The target is the N-terminal methionine N(alpha)-acetyltransferase NatC.

Target sequence: MATALPPIDYVGYESEHQLAGMMSLIENDLSEPYSIYTYRYFLHQWPKLSFLAMDKEKCIGVIVCRLDRHGTKSNRGYIAMLAVSKEYRKRKIGSTLVQMAIEAMKTAGADEIVLETEYTNQSAIALYQQMGFIKDKRLFRYYLNGVDAFRLKLFCRTESSVPQ

Starting minibinder: MTLEELERKALEVMEELEEKGEEGDTLRLTTEAFREFIRFAKAQGFTPDEILEVFKRAGILSPPQAQIVFRLVEELAQ

Here is the predicted structure of the unmutated complex.
Amino acid sequence: MATALPPIDYVGYESEHQLAGMMSLIENDLSEPYSIYTYRYFLHQWPKLSFLAMDKEKCIGVIVCRLDRHGTKSNRGYIAMLAVSKEYRKRKIGSTLVQMAIEAMKTAGADEIVLETEYTNQSAIALYQQMGFIKDKRLFRYYLNGVDAFRLKLFCRTESSVPQ
Amino acid sequence: MTLEELERKALEVMEELEEKGEEGDTLRLTTEAFREFIRFAKAQGFTPDEILEVFKRAGILSPPQAQIVFRLVEELAQ
């Protein structure tokens, strides 16, 4: 399904009342949970770059992003977290959230978008590659549980004419 | 030293970690680099709150890196 399905509603992050559902989803995919301060680092600074998939009042998907605008370097978007409820998989929720995030980061001025994923997560890697991400590098023992990551990158522009 | 100068140093540390990630234990290298940076900042007279603000303004932490920063700064405040 390439479009939103009833009753799935896609909304932006607005305030911390949404945070508990987001944390619950992401923690199901982690061996060691992040502190609430780690979530606030992203959500308070870039609230417009995070989205939720909702089944009525239940959070069933979440994506958390940032946009880096430092110095003379290019503007780099970053997908920090992506999680989808196991009960709702195969409904294109992950790809929809990623597409929404990509468009929001592009609109905000991103020249490229990067992310990390566990190096063995073939389904996530395939999802991102279908969307145009390429493998950039492997990060040895990157995650808190000691698992390696692949860094994936998407180029947002076909030319290097963006002013600095 | 100003907060802006400390922020630039934080960015340099994080960029170096990104470049070295393929060559070593990223979690260990990250923890050691952030600890050394935080000790340097404290020696320059910055408070734990100012050090945390520097990392927030640098704006390039991943979730694992943010988790490490918050724990290390909390340790400094004790």
């Amino acid at each position: 399904m390439a479009t939103a399905l009833p009753p799935i509603d896609y909304v932006g992050y607005e305030s911390e009342h949404q945070l508990a559902g987001m944390m619950s989803l992401i923690e199901n995919d982690l061996s060691e949970p992040y502190s609430i301060y780690t979530y606030r680092y992203f959500l308070h600074q870039w609230p417009k770059l995070s989205f939720l998939a909702m089944d009525k009042e239940k959070c069933i998907g979440v994506i958390v992003c940032r946009l880096d605008r430092h110095g003379t370097k290019s503007n780099r978007g970053y997908i920090a977290m992506l999680a989808v409820s196991k009960e709702y998989r195969k409904r294109k929720i992950g790809s929809t959230l990623v597409q929404m995030a990509i468009e929001a980061m592009k609109t905000a001025g991103a020249d490229e978008i990067v992310l990390e994923t566990e190096y063995t997560n073939q389904s996530a890697i395939a999802l991102y590659q279908q969307m145009g991400f390429i493998k950039d590098k492997r990060l040895f023992r990157y995650y808190l549980n000691g698992v390696d990551a692949f860094r994936l990158k998407l180029f947002c522009r076909t030319e290097s004419s963006v002013p600095q | 030293m100003t907060l802006e100068e400390l922020e630039r140093k934080a960015l340099e540390v994080m960029e170096e970690l990104e470049e070295k990630g393929e060559e070593g234990d990223t979690l260990r290298l990250t923890t050691e680099a952030f600890r050394e940076f935080i000790r340097f900042a404290k020696a320059q007279g910055f408070t734990p709150d100012e050090i945390l603000e520097v990392f927030k303004r640098a704006g390039i932490l991943s979730p694992p890196q943010a988790q490490i920063v918050f724990r290390l700064v909390e340790e400094l405040a004790q």

All structures and binding outcomes here are computed predictions, not measurements.

The first mutant, Q67E, is superior to the starting design by the score. In the binder's fourth helix, Gln67 lies against target Tyr34 and Leu144 and hydrogen bonds to Ser35 and Thr38. Glu67 keeps all of this, packs against Ser35 as well, and adds a hydrogen bond from its own backbone to Thr38. Binder Ile60 also picks up target His70. Glutamate has the same reach as glutamine, and its carboxylate probably suits these hydroxyl and backbone donors. This becomes the current lead.

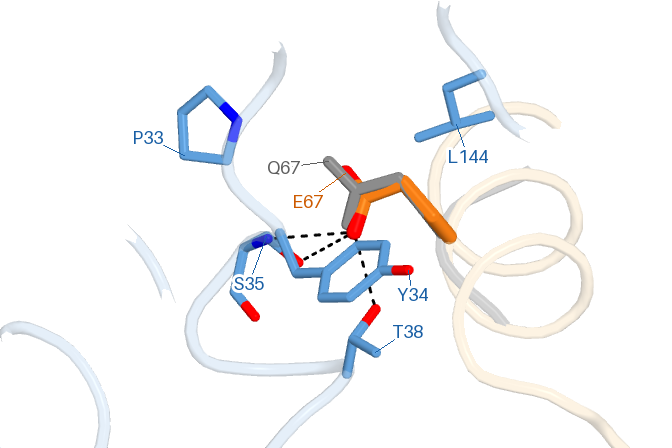
Q67E beside target Tyr34, Ser35, Thr38 and Leu144, with the old side chain gray, the new one orange and target residues blue. The close-ups each come from a single predicted structure, whose polar contacts are dashed; the discussion ignores those that don't recur across predictions.

D25Q/E67D scores as far inferior to the current lead. In the binder loop before helix 2, Asp25 rests on target Phe140 and forms a salt bridge with Arg141, whereas neutral Gln25 only grazes Tyr142. The shorter Asp67 still bonds to target Thr38 and the Ser35 backbone, but loses the Ser35 side chain and Leu144. Either edit could be responsible.

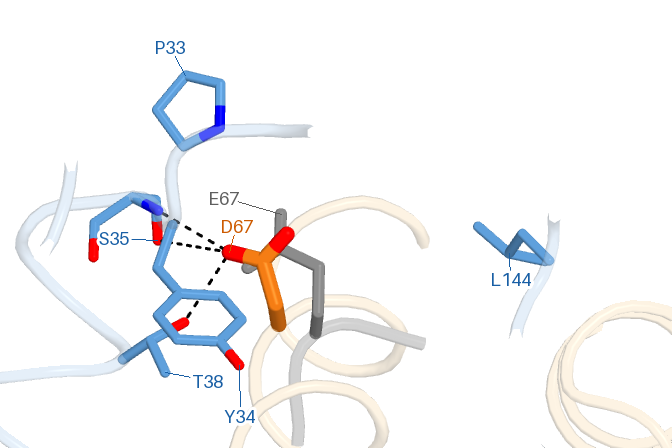
E67D with target Tyr34, Ser35, Thr38 and Leu144.

With E22Y/E67L, the score is far inferior. Binder loop residue 22 trades contact with target Lys137 for Leu139. Leu67 touches target Pro33 and Leu144, but the hydrogen bonds to Ser35 and Thr38 are gone. Putting a hydrocarbon beside those polar groups is a likely cost, though the tyrosine's share cannot be separated.

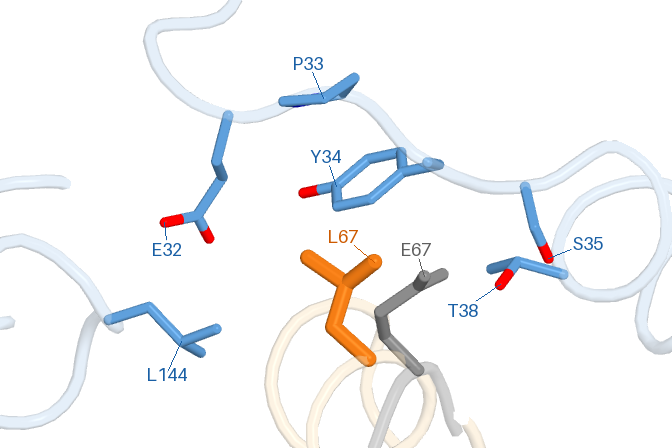
E67L among target Pro33, Tyr34, Ser35, Thr38 and Leu144.

E67N alone is far inferior by the score. Like aspartate, Asn67 keeps hydrogen bonds to target Thr38 and the Ser35 backbone while giving up the Ser35 side chain and Leu144. Asparagine is both neutral and a methylene shorter than glutamate. Since charged aspartate loses the same contacts, reach seems to matter here.

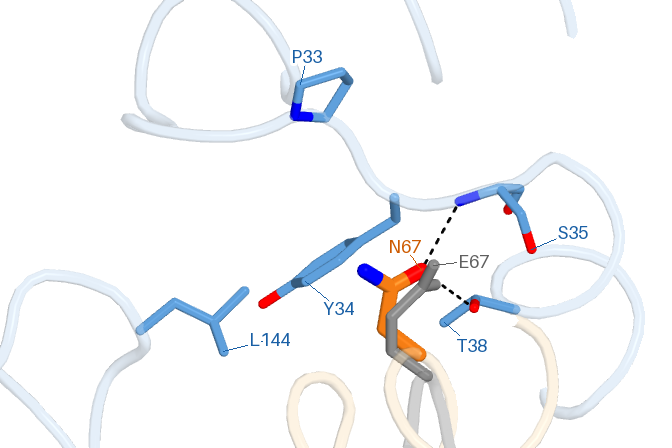
E67N next to target Tyr34, Ser35, Thr38 and Leu144.

The score rates I60L/L61F inferior to the current lead. Both residues sit in the binder loop before helix 4, where their backbones hydrogen bond to target Tyr41 and Arg66. Leu60 only brushes that pair and loses His70, while Phe61 still leans on Tyr41 but bonds only to Arg66. A new salt bridge from binder Arg71 to target Glu32 does not make up the difference. Even conservative side chain swaps can apparently shift a loop out of its backbone bonding geometry.

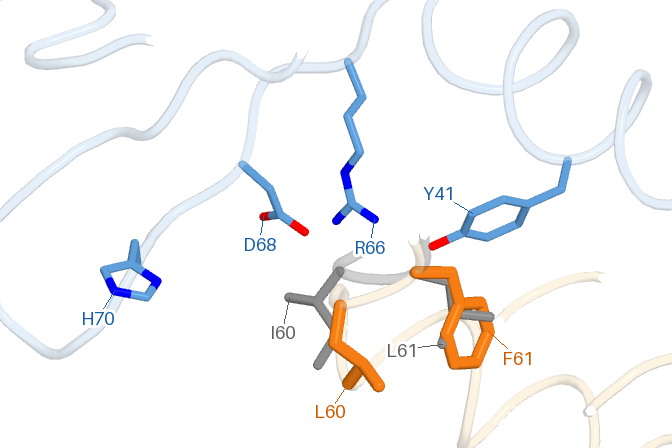
I60L/L61F with target Tyr41, Arg66, Asp68 and His70.

Next is F55Q, which proves far inferior by the score. Phe55, in binder helix 3, hardly reaches target Tyr41, and Gln55 has no stable target contact, so direct contacts explain little. The ring may instead support the binder's own fold. The loss of the bond between binder Ile60 and target Tyr41 would fit that inference.

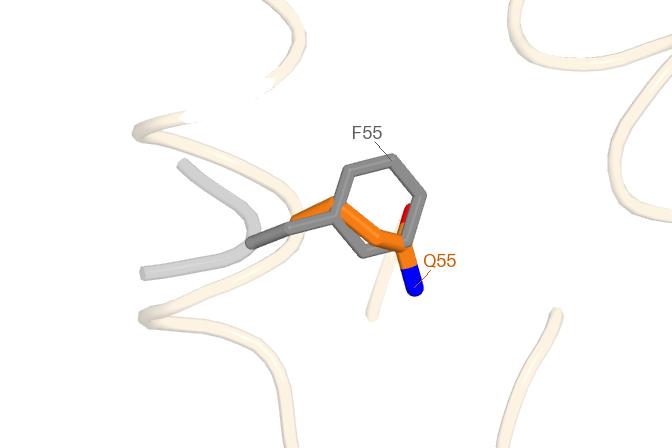
F55Q, with no target residue near enough to draw.

P64V comes out about level with the current lead by the score. Near the start of binder helix 4, proline and valine both nestle against target Tyr142, Tyr143 and Leu144, so this patch seems to accept either compact nonpolar residue. Binder Ile60 loses target His70 with little apparent effect. The lead stays unchanged.

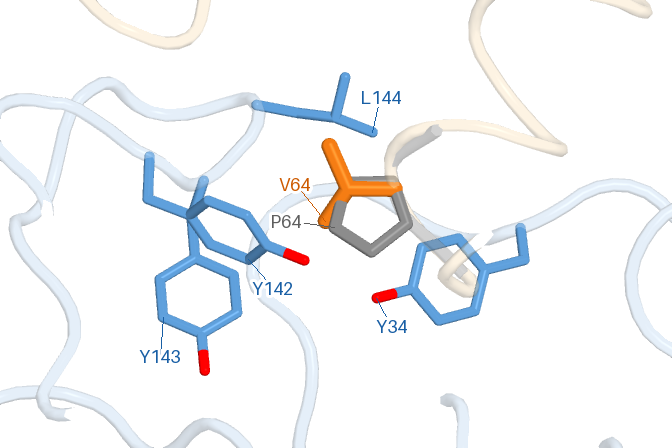
P64V facing target Tyr142, Tyr143 and Leu144.

For D25W/L61Y, the result is a far inferior score. Trp25 lacks the salt bridge to target Arg141 and only skims Phe140 and Tyr142. Tyr61 loses the backbone bonds to target Tyr41 and Arg66, along with the packing against Tyr41. Binder Thr26 also loses its backbone pairing with target Phe140. The larger rings appear to unsettle both loops.

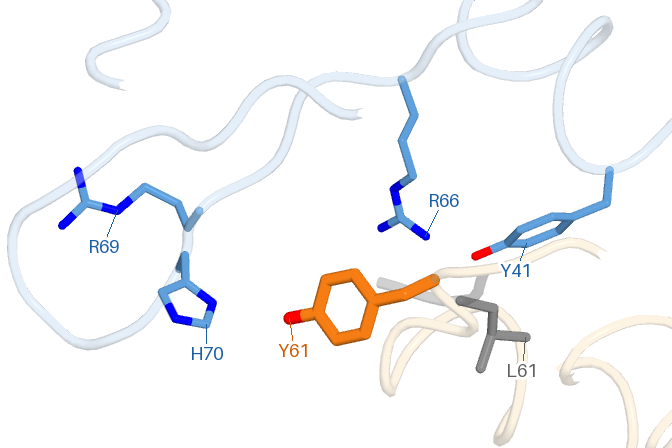
L61Y near target Tyr41, Arg66, Arg69 and His70.

A66N/E67D is far inferior to the current lead by the score. In the lead, binder Ala66 in helix 4 sits against target Thr38, right beside the Glu67 hydrogen bonds. The mutant cannot be placed reliably on the target, so its contacts offer no explanation. Crowding at 66 combined with lost reach at 67 is only a guess.

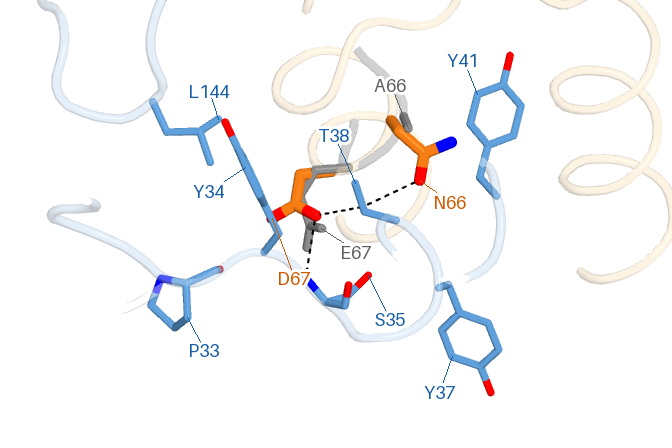
A66N/E67D with target Tyr34, Ser35, Thr38 and Tyr41.

By the score, K56E/A66Q is far inferior. The charge reversal in binder helix 3 moves residue 56 from target Gln45 to Tyr41, while Gln66 keeps Thr38 and also reaches Tyr41. Elsewhere, binder Leu11 and Ile60 lose target His70, and binder Glu18 loses its backbone bond to target Lys137. The bulkier residue at 66 may nudge the binder out of position, but the contacts do not settle the cause.

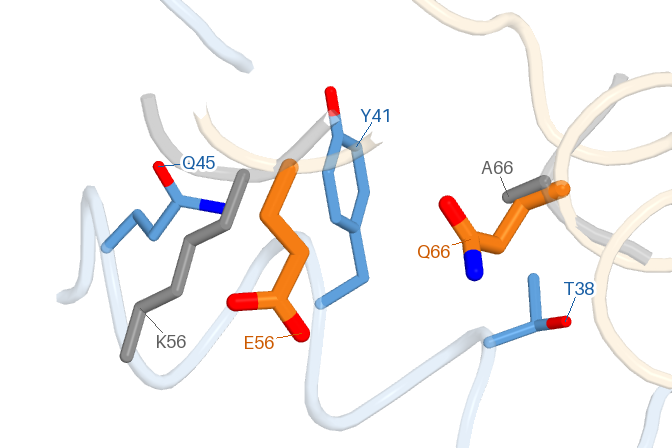
K56E/A66Q alongside target Thr38, Tyr41 and Gln45.

On its own, D25W scores as far inferior. Trp25 makes only glancing contact with target Phe140 and Arg141, where aspartate has both packing and a salt bridge. This isolates position 25 and suggests that a large hydrophobic surface cannot replace a small acid paired with the arginine.

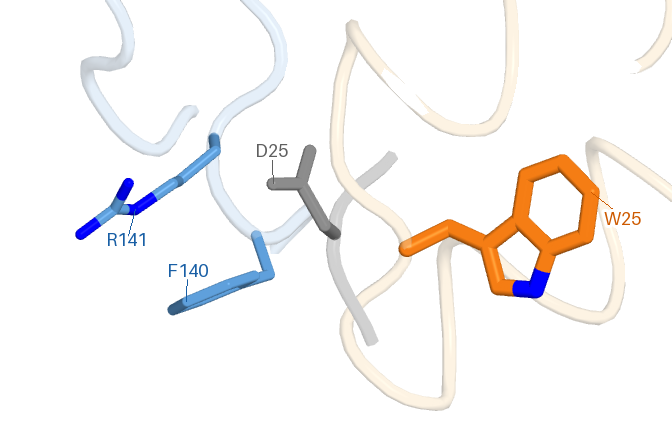
D25W beside target Phe140 and Arg141.

E22G/P63A is superior to the current lead by the score. Gly22 gives up the loop's contact with target Lys137 and lightly touches Arg138 and Leu139. At the start of binder helix 4, Pro63 fits among target Tyr34, Phe42, Tyr78, Ala80 and Met81. Ala63 still packs against Tyr34, Phe42 and Met81, and gains a backbone hydrogen bond to Tyr78. Unlike proline, alanine has a backbone NH, which may explain that bond, although a more flexible loop at 22 could also help. Both edits carry forward into the current lead.

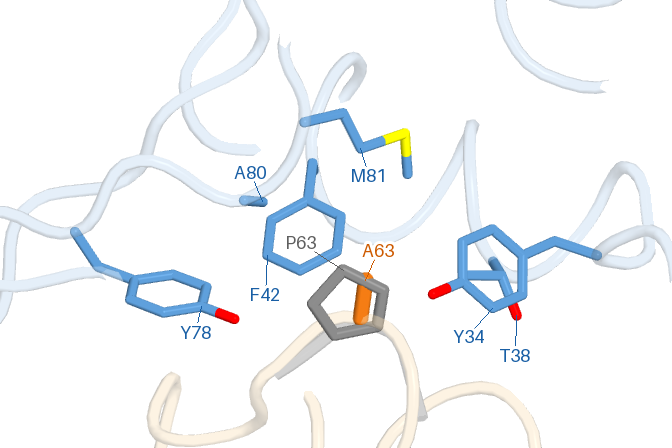
P63A among target Tyr34, Phe42, Tyr78, Ala80 and Met81.

Adding I60G/P64V gives a superior score. Gly60 retains the backbone bonds to target Tyr41 and Arg66 and adds one to Asp68, perhaps because glycine lets the loop turn more freely. Val64 contacts target Tyr142 and Tyr143 and recovers Leu144, which Pro64 no longer reaches in the lead. The gain comes despite lost backbone bonds from binder Glu18 to target Lys137 and from binder Gly59 to target Arg66. P64V alone is neutral in the earlier background, but that background has changed, so neither edit can take sole credit. Both join the current lead.

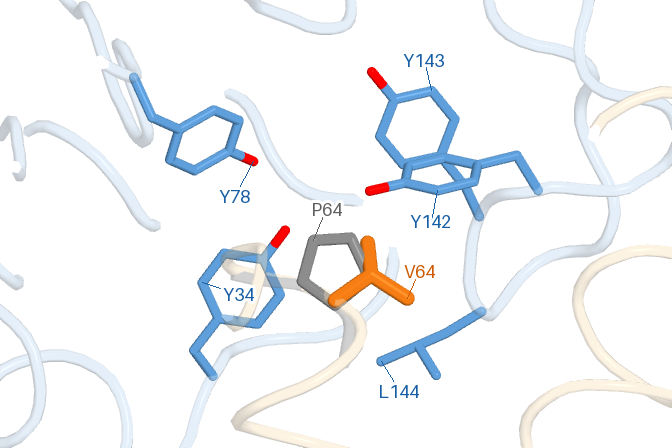
P64V with target Tyr34, Tyr78, Tyr142, Tyr143 and Leu144.

T26Q leaves the score essentially unchanged. At the start of binder helix 2, Gln26 preserves the backbone pairing with target Phe140 and the contact with Tyr142. It exchanges threonine's side chain hydrogen bond to the Phe140 backbone for packing against Leu139 and Phe140, apparently an even trade. The lead keeps Thr26.

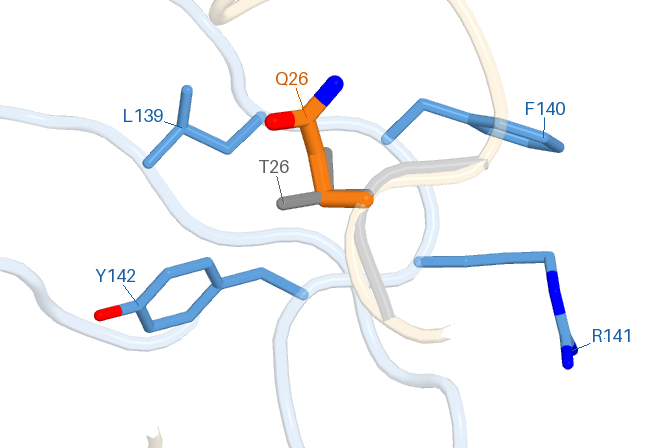
T26Q along target Leu139, Phe140, Arg141 and Tyr142.

The G59W mutant is inferior to the current lead by the score. Binder loop residue Gly59 scarcely meets target Tyr41 and Asp68, while Trp59 lies against His70. Some contacts return elsewhere, but binder Gly60 loses its backbone bond to target Tyr41, and binder Ile68 leaves target Leu144. The ring plausibly gains its contact at the expense of the loop's shape, and the edit is not kept.

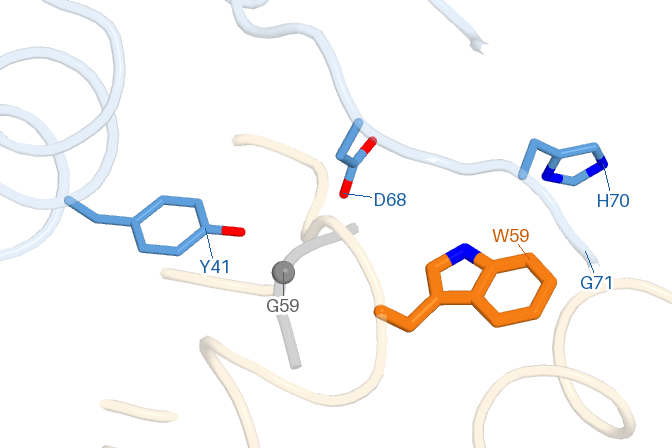
G59W near target Tyr41, Asp68, His70 and Gly71.

The best design overall is E22G/I60G/P63A/P64V/Q67E. It is far superior to the start by the score, and its interface is predicted with confidence.

Final sequence: MTLEELERKALEVMEELEEKGGEGDTLRLTTEAFREFIRFAKAQGFTPDEILEVFKRAGGLSAVQAEIVFRLVEELAQ

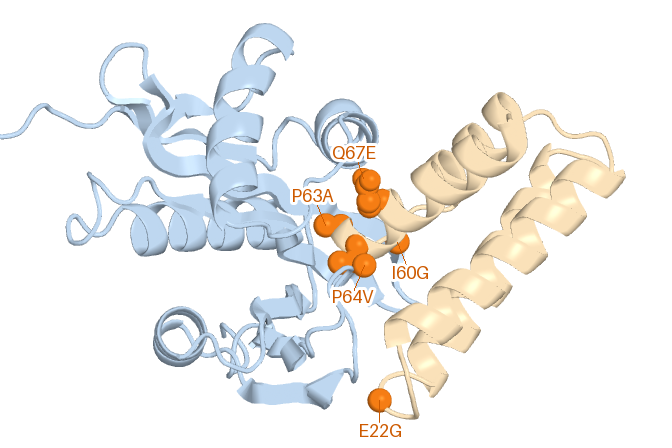
The final complex, with the target pale blue, the binder pale orange and side chains that differ from the start as orange spheres.

Against this target, the predictions favor glutamate at binder position 67, long and polar enough to engage both Ser35 and Thr38 of the target. Around it in helix 4, they favor compact nonpolar residues: Ala63 by target Tyr34, Phe42 and Tyr78, valine or proline at 64 against target Tyr142 to Leu144, and probably alanine at 66 against target Thr38.

They also favor binder Asp25 opposite target Arg141, followed by backbone pairing of binder residues 26 and 27 with target Phe140 and Arg141. Either threonine or glutamine serves at 26. The binder loop at 59 to 61 likewise works largely through its backbone, reaching target Tyr41, Arg66 and Asp68 in the best design with glycine, glycine and leucine.

The predictions argue against shortening residue 67, putting tryptophan at 25 or 59, and making Phe55 polar even though it hardly meets the target. Leucine at 67, aromatic rings at 61 and larger residues at 66 also look best avoided, though that evidence comes only from paired edits.